User: The target is a DUF3024 domain-containing protein from Burkholderiales.

Target sequence: MQAAAPDRHDAPARSRVVELDGARIRRALRERRRYRYVQPRVRRLGLGWLVSSPNCSRNIDPLGGEIPVAWLVPASHGCWLLHAHDHAQGCWVLKAAGVTLAQALQQVCEDPRREFWP

Starting nanobody, numbered sequentially along the chain: EVQLVESGGGLVQPGGSLRLSCAASGFTFSSGSYIGWVRRAPGKGEELVAYIFPRYGATDYADSVKGRFTISADISKNTAYLQMNSLRVEDTAVYYCAKVEFRGDSFSYHWGQGTLVTVSS

Structure prediction before any mutation:
């Protein structure tokens, strides 16, 4: 018997603490170094938060559509996992672990190596 | 072939404890996979209750189980565990171990066959 493997990705039941994290992420992105004219989106993906953005330069999406930018996953002890998207390979790459949300967001916003905002 | 084999389910009274195990093969925990526990109660959809990134020991929990359930992993045994304490009738479900694959703005699960947990007096 095959166990069902649904394609849909539903988040667990949300709490007020989870909603506050989304607001913190949205607020922090206002201070990003690049692409301040685009409006990034922040939404749930699994137990974490997906940051996506229009690719207006079309260097990743030739139609200028939304591309995944960052994936922020809460972990135990107030720590977070930060992932950047490898657009060539189509996968997430872990960039930081054991950091606070503020530290993760600083890396996303400063992005000195253009790993989040190509 | 990715395989996940759950064990440790059973019948327990409210307030009791159970420990579920998930033996994985076809991939290794050291490769950077996320492992989760998903439950499906009768007549309900699926709920991701806990996950772990074994390489870094990062974990998170659904609000419904925080403080009562603990996920852990033993990388050397390629095995994940879910310690369930203070069980309630609403925790009754089939519990599936899942390997989580992430792509773009989505991810998918590879599921085991499940192990039944029944919480009843």
């Amino acid at each position: 018997m095959q166990a069902a493997a649904p394609d849909r990705h539903d988040a667990p039941a949300r709490s007020r603490v989870v909603e506050l994290d989304g607001a913190r992420i949205r607020r922090a992105l206002r201070e990003r170094r690049r692409y301040r004219y685009v409006q990034p989106r922040v939404r749930r993906l699994g137990l974490g938060w997906l940051v996506s953005s229009p690719n207006c330069s079309r260097n990743i999406d030739p139609l200028g559509g939304e591309i995944p930018v960052a994936w922020l996953v809460p972990a135990s002890h107030g720590c977070w996992l930060l992932h950047a998207h490898d657009h060539a390979q189509g996968c997430w790459v872990l960039k930081a672990a054991g950091v606070t949300l503020a530290q993760a967001l600083q890396q996303v916003c400063e992005d000195p190596r253009r790993e989040f905002w190509p | 072939e990715v395989q996940l084999v759950e064990s440790g389910g059973g019948l327990v009274q409210p307030g009791g404890s159970l420990r579920l195990s998930c033996a994985a093969s076809g991939f290794t925990f050291s490769s950077g996979s996320y492992i989760g526990w998903v439950r499906r109660a009768p007549g309900k959809g699926e709920e991701l209750v806990a996950y772990i990134f074994p390489r870094y020991g990062a974990t998170d929990y659904a609000d419904s189980v925080k403080g009562r359930f603990t996920i852990s992993a033993d990388i050397s045994k390629n095995t994940a565990y879910l310690q369930m304490n203070s069980l309630r009738v609403e925790d009754t479900a089939v519990y599936y171990c899942a390997k989580v694959e992430f792509r773009g703005d989505s991810f998918s699960y590879h599921w085991g066959q499940g192990t039944l947990v029944t919480v009843s007096s």

Expert: All structures and binding effects here are computed predictions rather than measurements.

User: How is binding affected by serine in place of the binder's Phe53?

Expert: Negatively, the predictions say. Phe53, in CDR2, rests against the target's Leu81 and Leu94, and with serine no reliable pose emerges. A small polar side chain probably cannot cover these greasy residues. The starting design remains the template, the best so far, on which each trial builds.

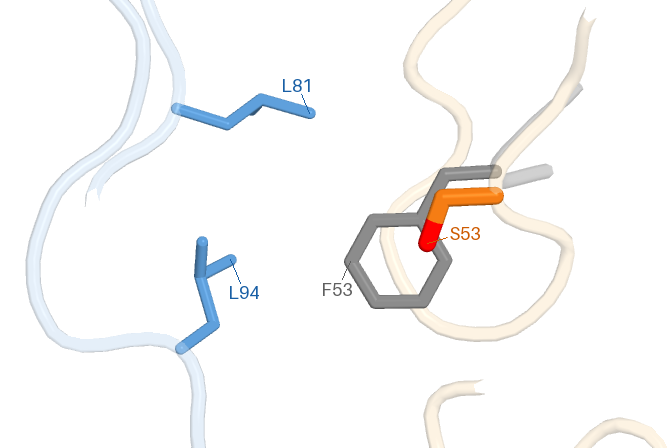
Serine (new, orange) in place of Phe53 (old, gray), with the target's Leu81 and Leu94 (blue). Each close-up shows one of several predicted models, with close polar atoms joined by dashes; a bond that most other predictions lack is treated as absent in the text.

User: What does tryptophan in place of Tyr56 do to recognition of the target?

Expert: Predicted recognition looks essentially the same. The larger CDR2 ring keeps the target's Leu94 and Ala97 and adds Leu81. But the pose shifts, and among other changes the binder's Ala58 loses that same leucine. Gains and losses may cancel, and the template keeps tyrosine.

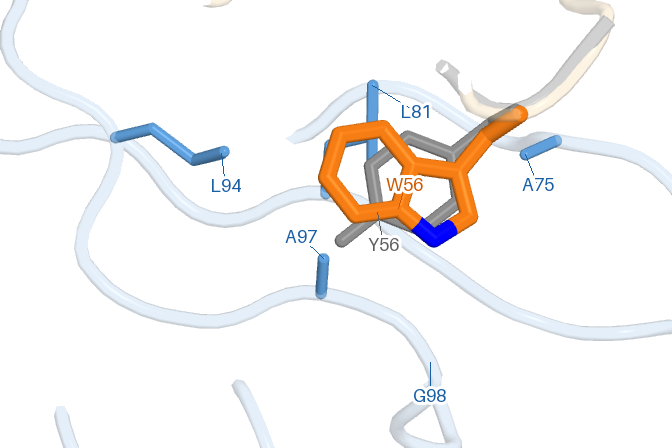
Tryptophan in place of Tyr56 near target Leu81, Leu94 and Ala97, with the old binder laid onto the new pose.

User: True or false: aspartate in place of Phe107 would boost affinity.

Expert: False; predicted affinity goes down. This CDR3 ring lies against the target's His9 and Gly46, while the aspartate variant cannot be placed with confidence. A short, charged side chain seems a poor substitute for that broad surface.

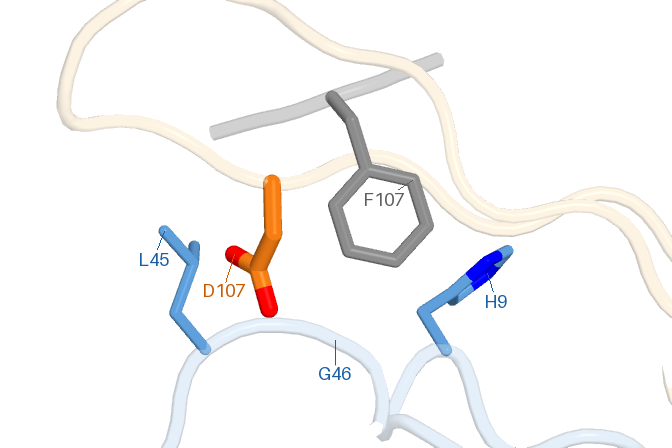
Aspartate in place of Phe107, with target His9, Leu45 and Gly46.

User: With leucine in place of Phe102, how does the binder compare with the template?

Expert: It is predicted to bind far better. Phenylalanine at this CDR3 position meets the target's Trp71, whereas leucine nestles among Leu45, Trp71 and Trp92. The pose shifts, bringing the binder's Tyr34 against target Leu47 and Val73, although the binder's Arg103 loses its hydrogen bond to target Gly90. The smaller, branched side chain probably fits this hydrophobic patch more snugly. This variant becomes the template.

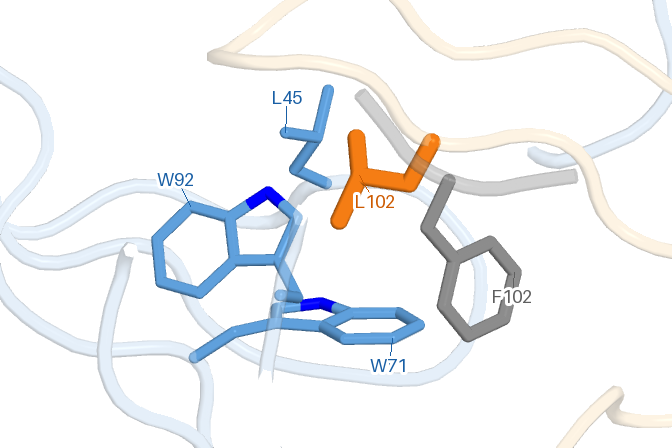
Leucine in place of Phe102, with target Leu45, Trp71 and Trp92.

User: Rate valine in place of Gly104 plus leucine in place of Phe107: helps, hurts, or neutral?

Expert: Hurts badly in the predictions, leaving no dependable pose. In CDR3, Gly104's backbone hydrogen-bonds to the target's His85 and Trp92, and Phe107 covers target His9, Leu45 and Gly46. Valine may strain the loop or leucine may cover too little; this trial cannot separate them.

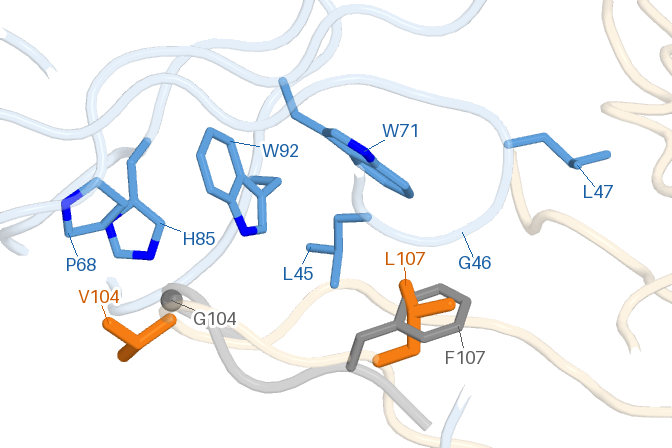
Valine in place of Gly104 and leucine in place of Phe107, with target Leu45, Gly46, His85 and Trp92.

User: Where does the variant with serine in place of Tyr34 stand relative to the template?

Expert: Far behind in predicted binding. Tyr34, in CDR1, touches the target's Leu47, Trp71, Val73, Leu81 and His83, and hydrogen-bonds to that histidine. Serine yields no trustworthy pose, presumably because it keeps a hydroxyl but lacks the ring's reach and bulk.

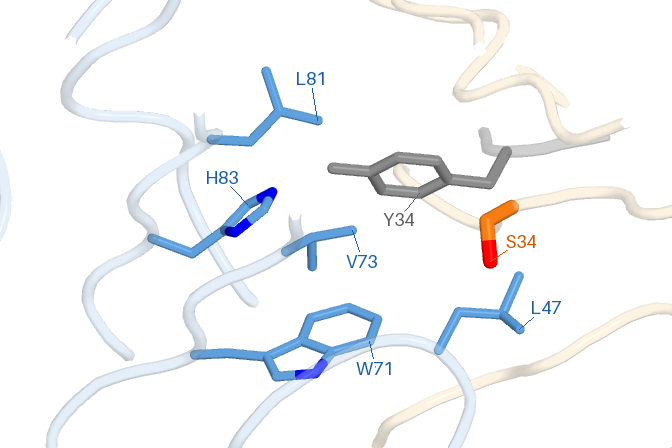
Serine in place of Tyr34, with target Leu47, Trp71, Val73, Leu81 and His83.

User: How is binding affected by tyrosine in place of Leu102?

Expert: Very negatively, as modelled. Leucine's fit among the target's Leu45, Trp71 and Trp92 gives way to an uncertain pose. Since phenylalanine also trails leucine, these rings may be the wrong shape for the site.

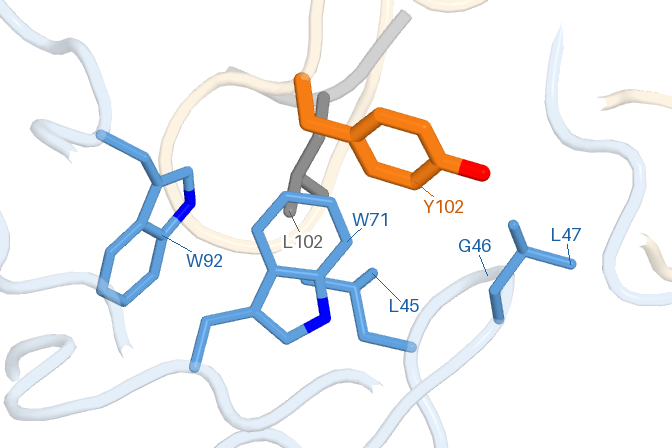
Tyrosine in place of Leu102, with target Leu45, Trp71 and Trp92.

User: What happens to recognition with leucine in place of Ala58 and tyrosine in place of Leu102?

Expert: Predicted recognition suffers greatly, with no reliable pose. Ala58, in CDR2, normally touches the target's Leu81, while Leu102 fills its hydrophobic patch. The tyrosine swap is very damaging alone, so this says little about position 58.

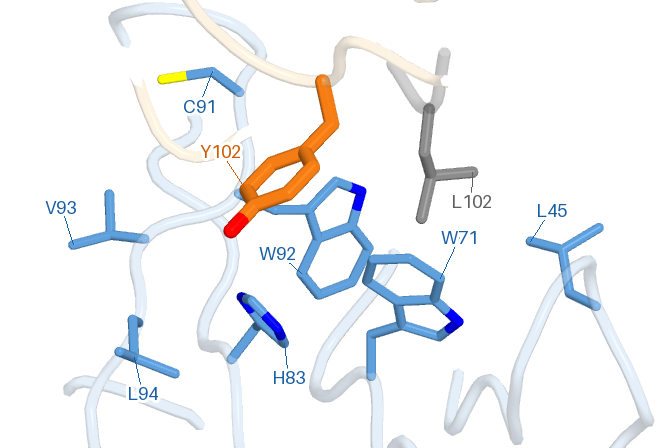
Tyrosine in place of Leu102 near target Leu45, Trp71 and Trp92, with the variant laid onto the template's pose.

User: True or false: methionine in place of Leu102 with valine in place of Gly104 would boost affinity.

Expert: False; computed affinity falls sharply. Methionine keeps the target's Trp71 but loses Leu45 and Trp92. Valine meets target Pro68 but lacks glycine's backbone bonds to His85 and Trp92. The pose also shifts, drawing the binder's Tyr34 and Tyr51 off target Val73. Either swap could be responsible.

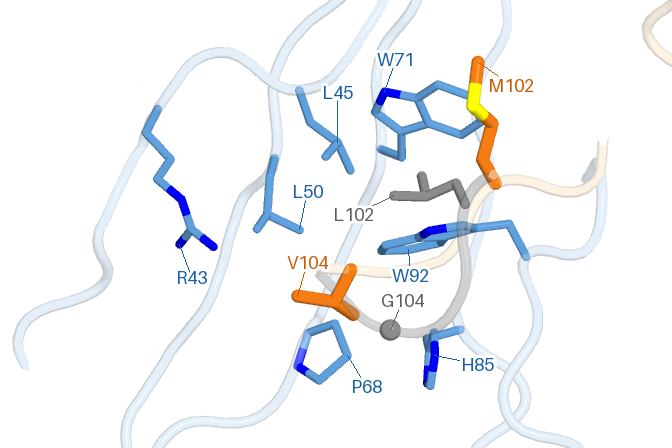
Methionine in place of Leu102 and valine in place of Gly104, with target Leu45, Pro68, Trp71 and Trp92.

User: With lysine in place of Thr59 and glutamate in place of Tyr109, how does the binder compare with the template?

Expert: It is expected to bind far worse, and its pose is unresolved. Thr59, in CDR2, bonds through its backbone to the target's Ser76, while Tyr109, in CDR3, only grazes target Gln2, Arg8, His9 and Leu47. These contacts don't explain so large a loss.

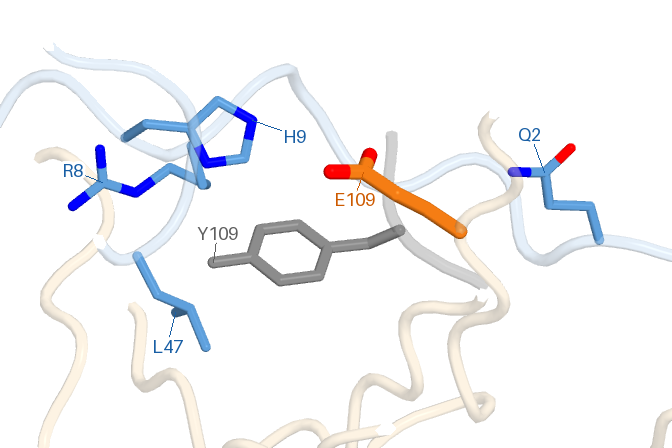
Glutamate in place of Tyr109 near target Gln2, Arg8, His9 and Leu47, with the variant laid onto the template's pose.

User: Rate asparagine in place of Thr59 plus histidine in place of Gly104: helps, hurts, or neutral?

Expert: Hurts severely, by prediction, with no convincing pose. Both original residues bond through their backbones, Thr59 to the target's Ser76 and Gly104 to its His85 and Trp92. The loop may need glycine's flexibility, though the accompanying swaps leave that unproven.

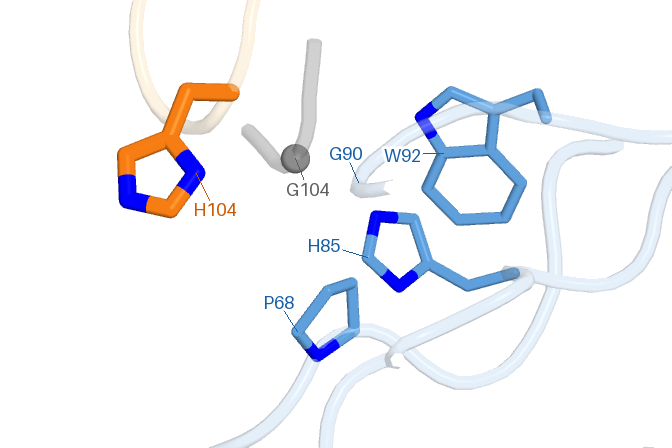
Histidine in place of Gly104 near target His85 and Trp92, with the variant laid onto the template's pose.

User: Where does the variant with lysine in place of Arg55 and glutamate in place of Asp105 stand?

Expert: Ahead of the template in predicted binding. Neither residue at CDR2 position 55 touches the target consistently. In CDR3, glutamate preserves aspartate's salt bridge to the target's Arg43 and also reaches Leu50. Its extra methylene plausibly explains the gain, but neither swap is tested alone. Both enter the template, joining Leu102.

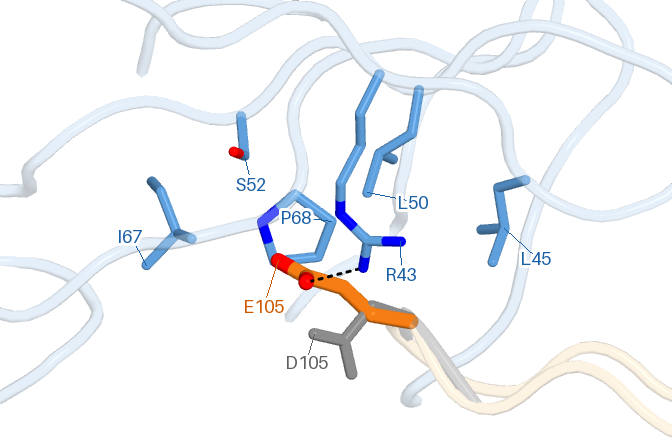
Glutamate in place of Asp105, with target Arg43 and Leu50.

User: How is binding affected by glycine in place of Glu105?

Expert: Very negatively, according to the predictions. Glycine has no side chain to pair with the target's Arg43 or lean on Leu50, and no credible pose remains. It may also make the loop too floppy.

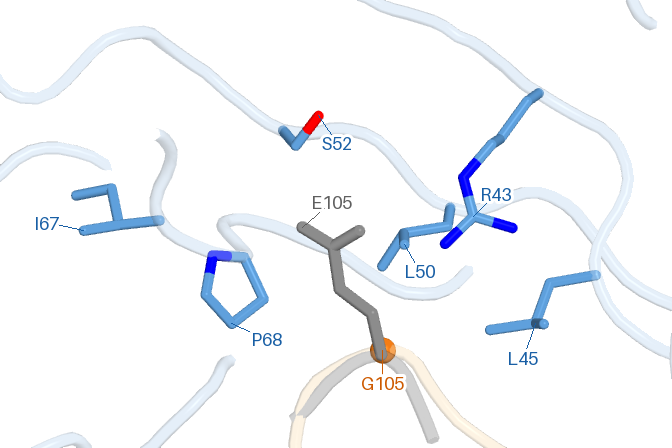
Glycine in place of Glu105, with target Arg43 and Leu50.

User: What does valine in place of both Tyr34 and Tyr51 do to recognition?

Expert: Modelled recognition suffers heavily. Val34 merely brushes the target's Leu47 and Trp71, without the bond to His83. Val51, in CDR2, keeps target Leu47 but loses Val73 and the hydrogen bond to Pro74's backbone. The pose shifts too. Valine seems too short to replace these rings, and it has no hydroxyl.

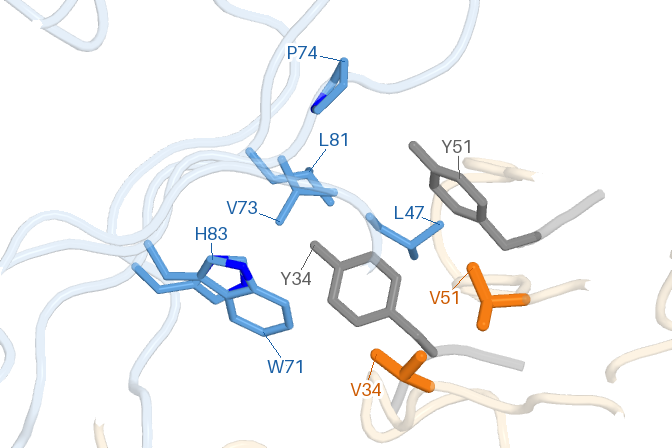
Valine in place of Tyr34 and Tyr51, with target Leu47, Val73, Pro74 and His83.

User: True or false: leucine in place of Thr59 would boost affinity.

Expert: False; predicted affinity stays about level. Hydrogen bonding to the target's Ser76 survives, probably because it uses the binder's backbone rather than its side chain. The template keeps threonine.

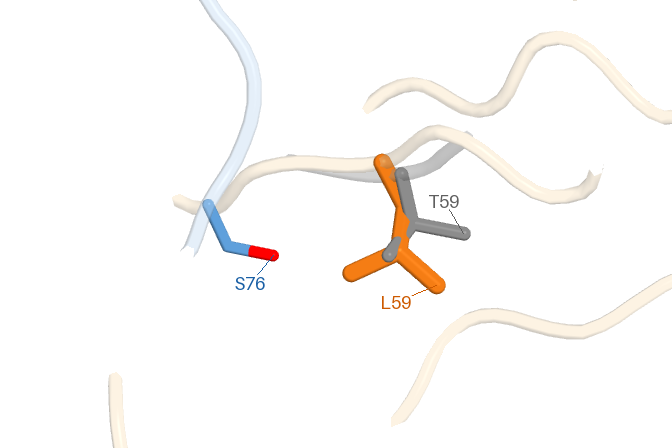
Leucine in place of Thr59, with target Ser76.

User: With isoleucine in place of Ala58 and tryptophan in place of Val100, how does the binder compare with the template?

Expert: It is predicted to bind far worse. Position 58 still meets the target's Leu81, and CDR3 position 100 its Leu47. However, the pose shifts, and despite new CDR2 hydrogen bonds, the binder's Tyr34 loses its packing against target Leu47, Val73 and His83. Added bulk at either position may lever it away.

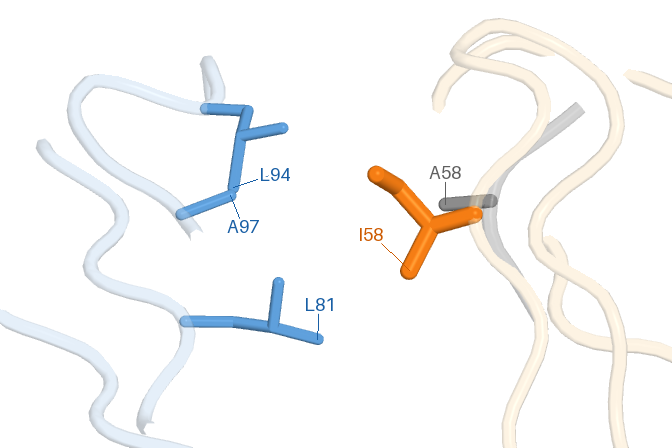
Isoleucine in place of Ala58 near target Leu81, Leu94 and Ala97, with the old binder laid onto the new pose.

User: Rate tryptophan in place of Ala58: helps, hurts, or neutral?

Expert: Hurts greatly, as computed. Tryptophan keeps the target's Leu81 and adds Ala75 and Gly98, so the contacts alone don't explain the drop. The space may be too tight for so large a ring.

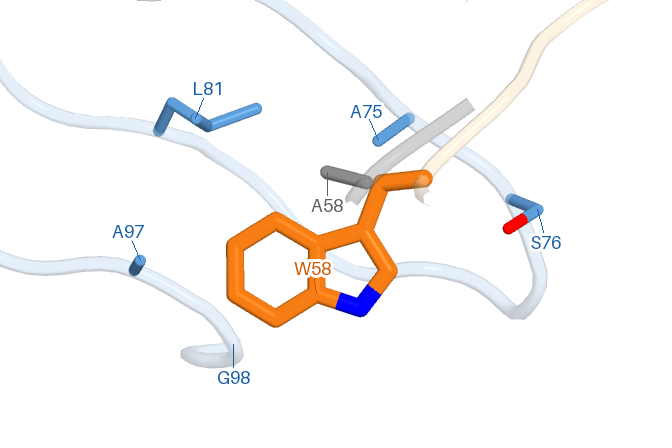
Tryptophan in place of Ala58, with target Ala75, Leu81 and Gly98.

User: Where does the variant with phenylalanine in place of His110 stand?

Expert: Behind the template in predicted binding. This CDR3 histidine only skims the target's Ala3, and phenylalanine just skims Met1 and Ala3. Such faint contacts offer no clear reason.

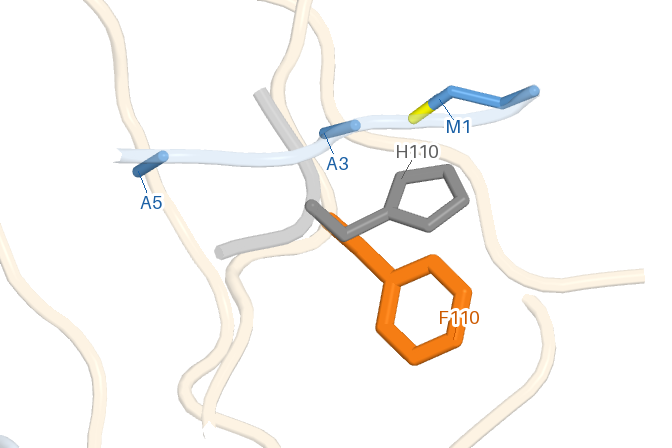
Phenylalanine in place of His110, with target Met1, Ala3 and Ala5.

User: Which design is best overall?

Expert: The one with lysine in place of Arg55, leucine in place of Phe102 and glutamate in place of Asp105. It is predicted to bind far better than the start, with a confidently modelled interface.

Its sequence: EVQLVESGGGLVQPGGSLRLSCAASGFTFSSGSYIGWVRRAPGKGEELVAYIFPKYGATDYADSVKGRFTISADISKNTAYLQMNSLRVEDTAVYYCAKVELRGESFSYHWGQGTLVTVSS

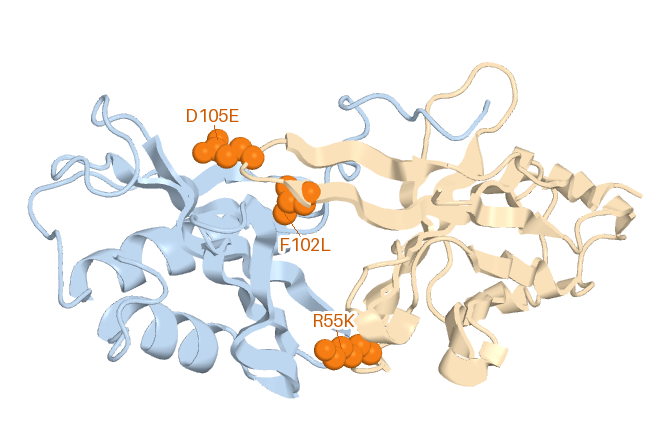
The final complex, with the target pale blue, the binder pale orange and the changed side chains as orange spheres.

User: What does this target want from a binder?

Expert: The predictions favor well-fitted hydrophobic side chains supported by polar bonds. In the binder's CDR3, that means leucine at 102 against the target's Leu45, Trp71 and Trp92; an acid at 105, probably best as glutamate, facing target Arg43; and phenylalanine at 107 over the target loop around Gly46. Glycine at 104 looks worth keeping, though that evidence comes from paired swaps.

In CDR1 and CDR2, they favor tyrosine at 34 to span the hydrophobic surface and bond to target His83, phenylalanine at 53 against target Leu81 and Leu94, and probably tyrosine at 51. Binder position 56 tolerates tryptophan, and 59, which bonds through its backbone, tolerates leucine.

They disfavor small or polar replacements for the rings at 34, 53 and 107, phenylalanine or tyrosine at 102, glycine at 105, phenylalanine at 110, and bulk at 58, where touching more of the target still comes with much weaker predicted binding.